# A nanobody against a bacterial plasmid stabilization protein

Our target is a bacterial plasmid stabilization protein, or possibly one domain of it.

Target sequence: MFQLIFTESYFKKEKTFLKKHNELTDKYKNILKLLELNPNHPSLKLHKLQGKFQDKYAISLTYSYRILLSFAVVENEILLIDIGNHEDVY

Starting nanobody: EVQLVESGGGLVQPGGSLRLSCAASGFTLDDYQISWVRQAPGKGLEWVSYIYPPVDYTNYADSVKGRFTISRDNSKNTLYLQMNSLRAEDTASYYCARYDYETFALDVWGQGTLVTVSS

In silico complex, binder last:
């Protein structure tokens, strides 16, 4: 099981995102729970990013929206970095 | 003045229930991740649960999952821990603590409330 690490930057981005997309709140909560349980679950579509986002990963919230994250050097921690539209996150 | 004050601890038999309260002043609970942490006599600190406010996302230690429920009443600026099916292993001082997003550490602590689970 993984521990999610929430930063001040992510907290602000998350608040802004959910204010615009409050219909996604329940789905978002389920995605966070699944991420803690098994980040490799097929529905998350976890994938490693290339280039300037080296060692960063993304998961899908919807077809259009992504959560950017990284895994800490210390086991079982996931740093949440960004949330938003596919084009804005990458 | 930023302050957290816990209450609701006491003596209870195994299988019993208690509800702990954590009253906050000087800041709004809805702006912070807040944790319950416990310390059994002669032992180290053990994280119990947290609530993360944008969506009230909650998580629990495996040892209490299914038995404990964290919740928040924003109108009273008060956090709760409902503890059911209590066991002797749950005997501890229970603290609520505020998460500092800059340092990733708990920065404001209450004084604790003692829960004793004994026959």
């Amino acid at each position: 099981m993984f521990q999610l690490i929430f930063t001040e930057s992510y907290f602000k981005k998350e608040k802004t995102f959910l204010k615009k997309h409050n219909e996604l709140t329940d789905k978002y909560k389920n995605i966070l729970k699944l991420l803690e349980l098994n980040p490799n679950h097929p529905s998350l579509k976890l994938h490693k990013l290339q280039g300037k986002f080296q060692d960063k990963y993304a998961i899908s919230l919807t077809y259009s929206y992504r959560i950017l994250l990284s895994f800490a050097v210390v086991e079982n921690e996931i740093l949440l970095i960004d949330i938003g539209n596919h084009e804005d996150v990458y | 003045e930023v302050q957290l004050v816990e209450s609701g601890g006491g003596l209870v038999q195994p299988g019993g229930s208690l509800r702990l309260s954590c009253a906050a002043s000087g800041f709004t609970l809805d702006d912070y991740q807040i944790s319950w942490v416990r310390q059994a006599p002669g032992k180290g600190l053990e994280w119990v649960s947290y609530i993360y406010p944008p969506v009230d996302y909650t998580n629990y230690a495996d040892s209490v999952k299914g038995r404990f429920t964290i919740s928040r009443d924003n109108s009273k600026n008060t956090l709760y821990l409902q503890m059911n099916s209590l066991r002797a292993e749950d005997t501890a001082s229970y603290y609520c603590a505020r998460y500092d997003y800059e340092t990733f550490a708990l920065d404001v602590w209450g004084q604790g409330t003692l829960v004793t689970v004994s026959s």

The site combines helical residues between E8 and E36, strand residues Q3, L4, I5 and L79, and loop residues near the N-terminus. Numbering is sequential along each chain, with no antibody scheme. All structures here are modeled, so every effect on binding is a prediction. Each variant mutates the nanobody and is compared with the incumbent, the best design so far.

## CDR2 and the target's helices

We begin with P54Y and Y57V in CDR2. The starting nanobody has no reliable pose, so the old residues have no contacts to describe. The variant is superior by the score and becomes the incumbent. Y54 lies against the target's F11, K15 and L18, and V57 against its K29, L32 and K33. Both plausibly suit these hydrophobic groups and lysine stems, though we cannot divide the credit.

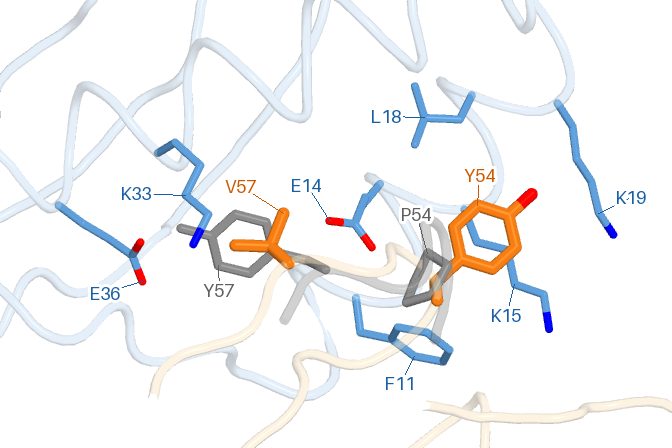
P54Y and Y57V near target F11, K15, L18 and K33, with old side chains gray, new ones orange and target residues blue. Only one of the repeated predictions is pictured each time, with dashes for its possible hydrogen bonds; only those that persist from model to model count as bonds in the text.

Next, Y54G and V57I alter those same contacts, while Y101R replaces a CDR3 ring resting on the target's F6, T7 and E8. Computed binding goes down, and no dependable pose remains. Losing two aromatic rings may remove too much packing surface.

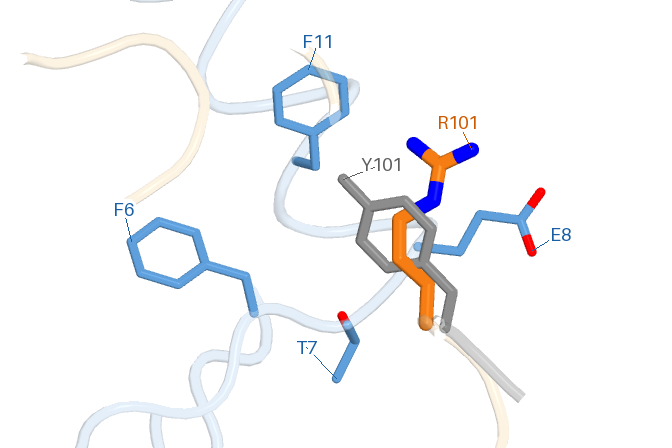
Y101R beside target F6, T7, E8 and F11.

Y54F, on its own, takes the hydroxyl off the ring that meets the target's F11, K15 and L18. This is expected to hurt, and the placement becomes uncertain. The hydroxyl seems to matter, although the contacts show no hydrogen bond to explain why.

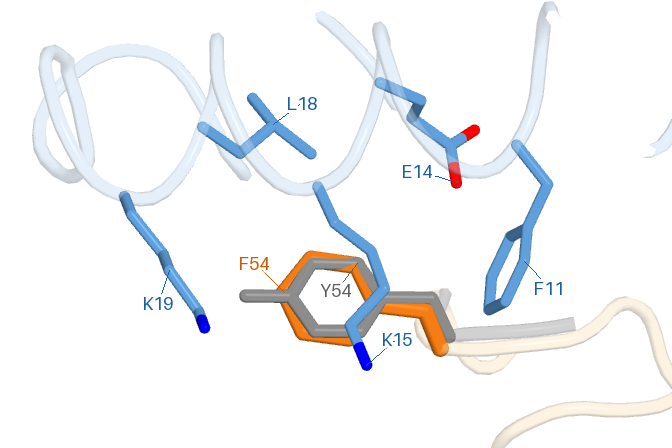
Y54F with target F11, E14, K15, L18 and K19.

## Around the target's N-terminal strand

N59L replaces a CDR2 asparagine that hydrogen-bonds to the target's E36. Computed binding goes up sharply, and we keep the mutation. Leucine packs against the target's M1, Q3 and E36, and framework W47 joins it on M1 and Q3. The nanobody's Q33 gains a hydrogen bond to the target's L4 backbone, while its Y52 loses bonds to that backbone and E36. Covering this patch is apparently worth more than the polar contacts given up.

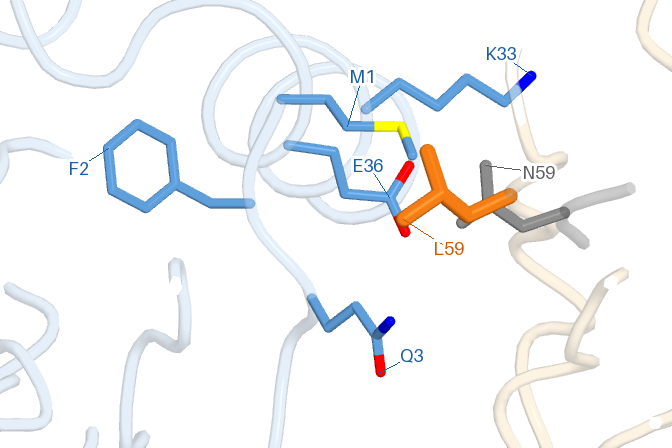
N59L among target M1, F2, Q3, K33 and E36.

Now take L59I with Y101N. The leucine covers the target's M1, Q3 and E36, and the tyrosine its F6, T7 and E8. This variant is far inferior by the score and has no convincing pose. Isoleucine's earlier branching may fit poorly, or asparagine may be too small to replace the ring.

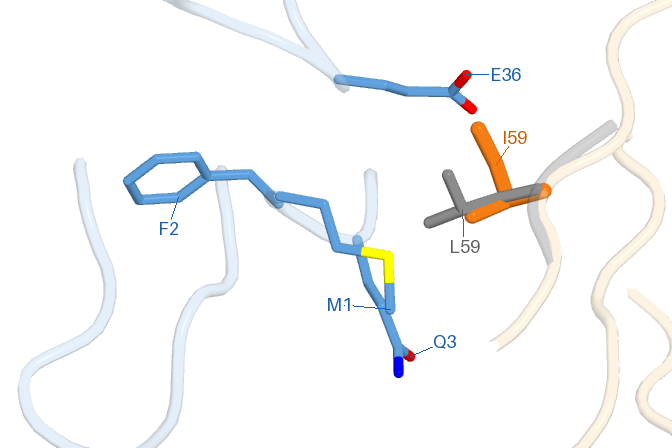
L59I, overlaid on the earlier pose, near target M1, Q3 and E36.

Q33F and Y52W come together. In CDR1, Q33 bonds to the target's L4 backbone and touches F6. In CDR2, Y52 sits among the target's L4, F6, L32 and L80 and hydrogen-bonds to E14. The pair is expected to hurt badly, and the model cannot settle on a pose. Two bulkier side chains could crowd this region while disrupting its hydrogen bonds.

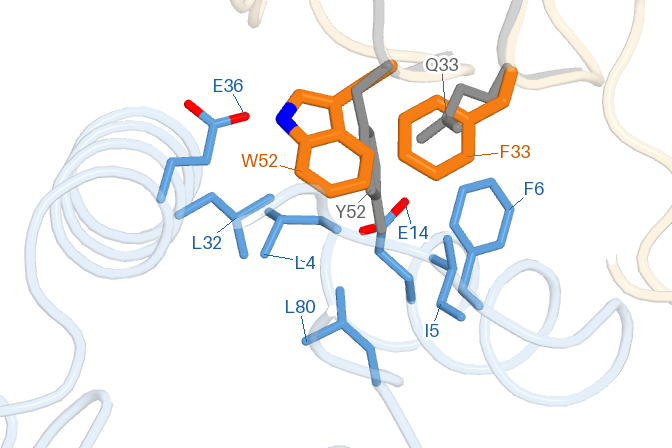
Q33F and Y52W, overlaid on the earlier pose, near target L4, F6, E14 and L32.

## CDR3 and the neighboring loops

F104H changes a CDR3 ring lying on the target's I5, T7 and L79. Computed binding goes down. Histidine makes no lasting contact, and the nanobody's W47 and Y101 lose touch with target Q3 and T7, respectively. A smaller, more polar ring probably suits this largely hydrophobic patch less well.

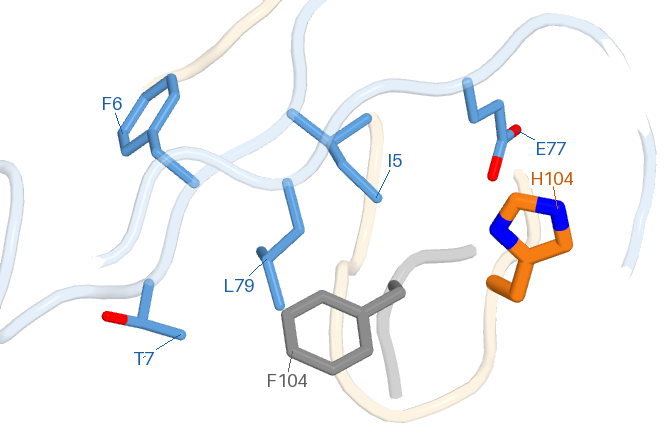
F104H beside target I5, T7 and L79.

D31E lengthens a CDR1 side chain salt-bridged to the target's K15, and Y52R replaces the ring among its L4, F6, L32 and L80. By the score, the result is far inferior, with no reliable pose. Burying arginine among hydrophobic residues is a likely cost, even with target E14 nearby.

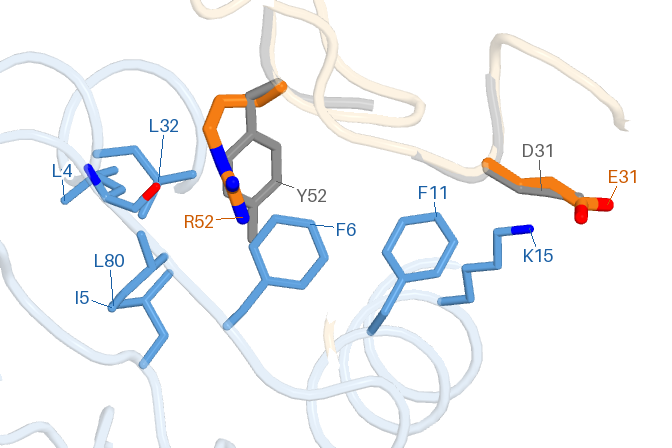
D31E and Y52R, overlaid on the earlier pose, near target L4, F6, K15 and L32.

D31E appears again, altering the partner of target K15, now with Y99W, where the CDR3 tyrosine touches target I5. Computed binding goes down steeply and the pose is unresolved. Tryptophan may be too broad, or glutamate too long.

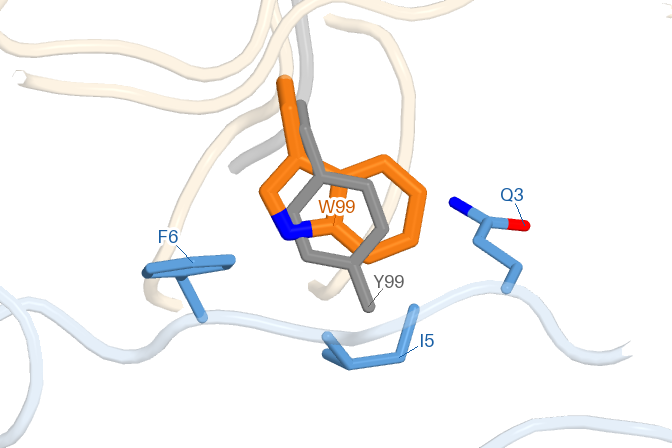
Y99W beside target Q3, I5 and F6.

P53Y replaces a CDR2 proline nestled against the target's F6 and F11, while L59N restores asparagine beside its M1, Q3 and E36. Together they are expected to hurt greatly, and no clear pose emerges. We already know the score prefers leucine at 59, so the proline's share is uncertain.

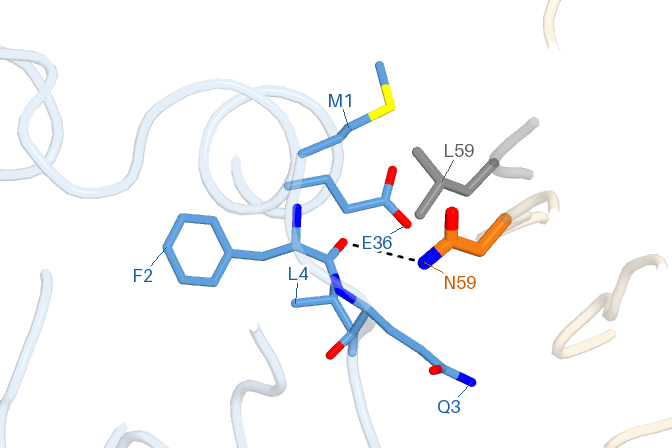
L59N near target M1, Q3 and E36.

Y99R and E102R put two arginines into CDR3. The tyrosine touches target I5, and the glutamate has no stable partner. Computed binding goes up, giving us a new incumbent. R99 keeps the I5 contact, hydrogen-bonds to target Q3 and forms a salt bridge with E77, while R102 stays unengaged. The nanobody's Y101 also reaches target F11, though W47 leaves M1. The contacts point toward R99, but the mutations are never separated.

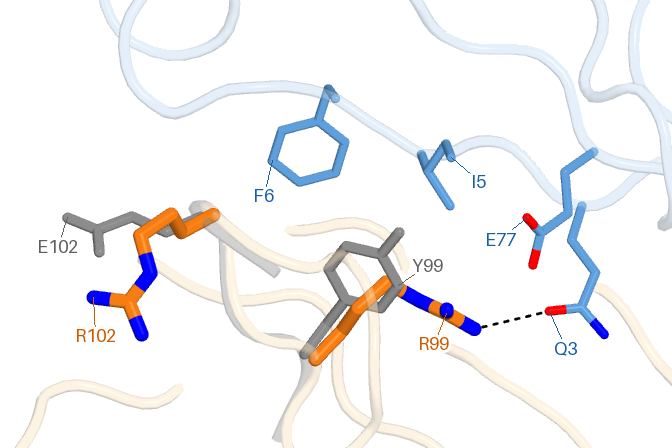
Y99R and E102R with target Q3, I5, F6 and E77.

## CDR2 and its flanking contacts

Consider I34M, Y50L and F104H. I34 has no regular target contact, Y50 touches the target's Q3 and bonds to its L4 backbone and E36, and F104 covers its I5, T7 and L79. The combination is inferior by the score. M34 remains unengaged, L50 keeps only Q3, and the nanobody's Y52 trades target E14 for bonds to L4 and E36. Histidine retains the phenylalanine's partners this time, but its earlier result makes it a suspect.

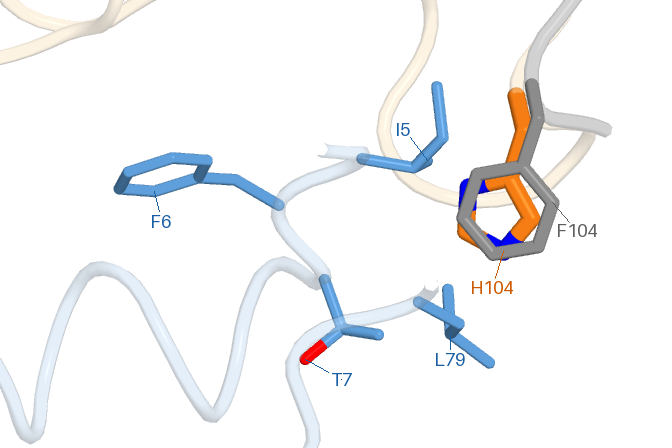
F104H with target I5, F6, T7 and L79.

D30L changes a CDR1 residue that only grazes target F11, and Y52I changes the ring bonded to target E14 and surrounded by L4, F6, L32 and L80. Computed binding goes down a long way, leaving no trustworthy pose. Hydrophobicity alone may be insufficient at 52, since isoleucine lacks tyrosine's reach and hydroxyl.

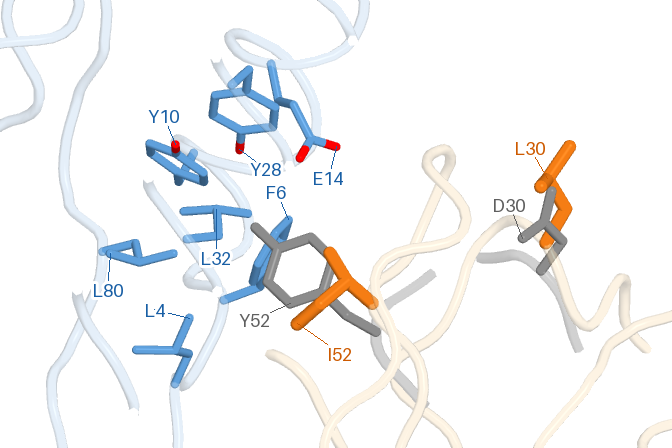
D30L and Y52I near target L4, F6, E14 and L32.

Then come D31E, P53T and T58N. D31 touches the target's F11 and pairs with K15, P53 rests on its F6 and F11, and T58 brushes its E36. The set is expected to hurt substantially, and placement is again uncertain. Losing proline could loosen CDR2, although D31E has accompanied two other large declines.

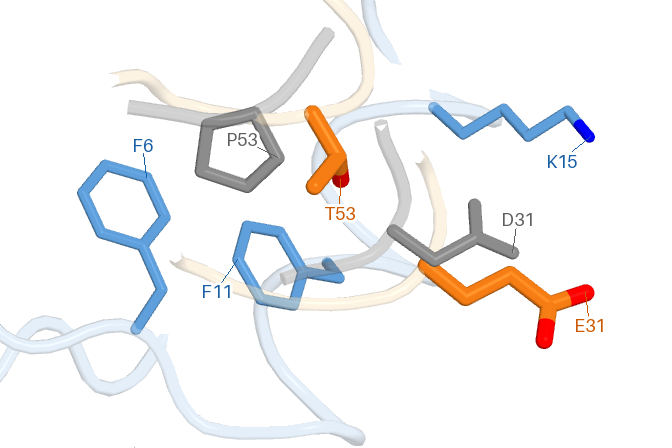
D31E and P53T beside target F6, F11 and K15.

Y50M and Y52K replace two tyrosines, the first bonded to the target's L4 backbone and E36, the second to its E14. This variant is far inferior by the score and lacks a credible pose. Lysine's charge may be unwelcome in the hydrophobic surroundings of position 52.

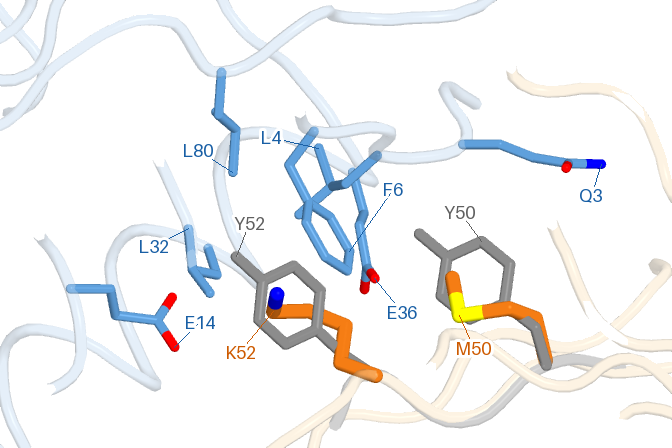
Y50M and Y52K, overlaid on the earlier pose, near target Q3, L4, E14 and E36.

Y54P restores proline where the ring meets the target's F11, K15 and L18, and V55I enlarges a residue against its Y28 and K29. Computed binding goes down markedly. P54 reaches only F11, while I55 touches Y28 and makes a backbone hydrogen bond to K29. The nanobody's D31 also loses its salt bridge. Uncovering the helix at 54 is a plausible cause.

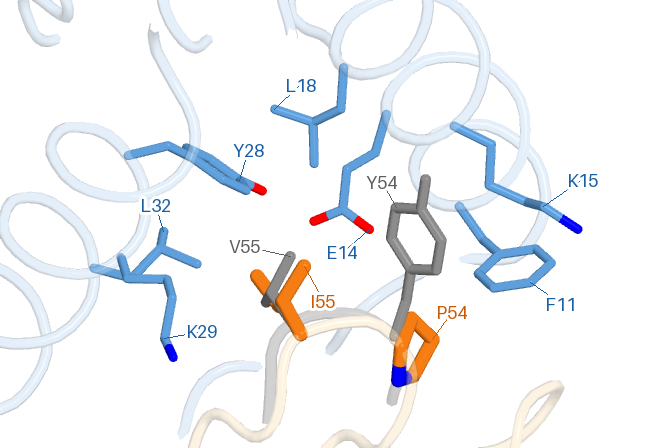
Y54P and V55I near target F11, K15, L18, Y28 and K29.

Now Q33T, Y50L and D100S. Q33 and Y50 both bond to the target's L4 backbone, Q33 also touches its F6, and Y50 engages its Q3 and E36. D100 has no consistent contact. These mutations are expected to help, and we carry them forward. T33 just skims F6, L50 packs on Q3, and S100 stays unengaged. As in the earlier Y50L variant, the nanobody's Y52 leaves its bond to target E14 and takes over those to L4 and E36. Smaller neighbors may give it room, though no single mutation can claim the gain. D31 loses its salt bridge to target K15.

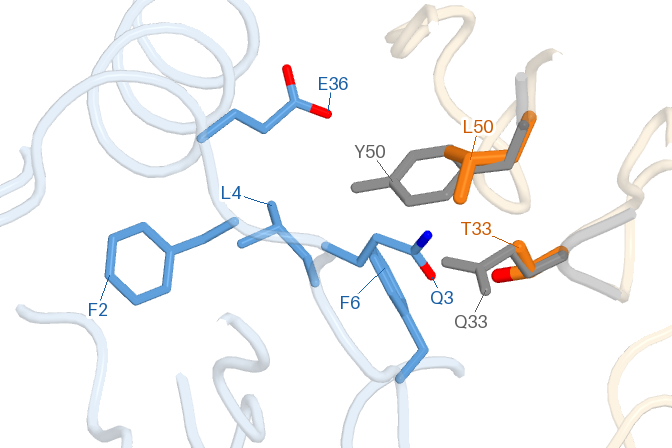
Q33T and Y50L with target Q3, L4, F6 and E36.

## The whole interface

That variant is the overall best, carrying Q33T, Y50L, P54Y, Y57V, N59L, Y99R, D100S and E102R. It is far superior to the start by the score, with moderate confidence in the predicted interface.

Final nanobody: EVQLVESGGGLVQPGGSLRLSCAASGFTLDDYTISWVRQAPGKGLEWVSLIYPYVDVTLYADSVKGRFTISRDNSKNTLYLQMNSLRAEDTASYYCARRSYRTFALDVWGQGTLVTVSS

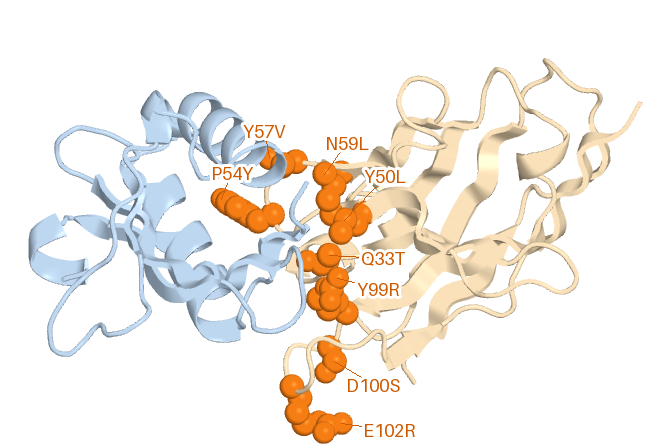
The final complex, with the target pale blue, the nanobody pale orange and side chains that differ from the start as orange spheres.

So what does this target want? The predictions favor an interface led by CDR2. Tyrosine at 52 packs on the target's L4 and F6 and hydrogen-bonds to its L4 backbone and E36. Proline at 53 meets target F6 and F11, and tyrosine at 54 covers E14, K15 and L18. Valines at 55 and 57 supply compact packing around target Y28, K29 and L32, with an aspartate at 56 pairing with K29. Leucines at 50 and 59 cover target Q3, the latter also reaching M1 and E36.

From CDR3, the predictions favor a long hydrogen-bond donor at 99, arginine here, for target Q3 and I5. They also favor aromatic rings at 101, across target F6 to E8 and F11, and at 104, against I5, T7 and L79.

The clearest things to avoid, by these predictions, are phenylalanine at 54, asparagine at 59 and histidine at 104. Replacing the nanobody's Y52, P53 or Y101, or lengthening D31, also looks risky, although those mutations only ever appear alongside others.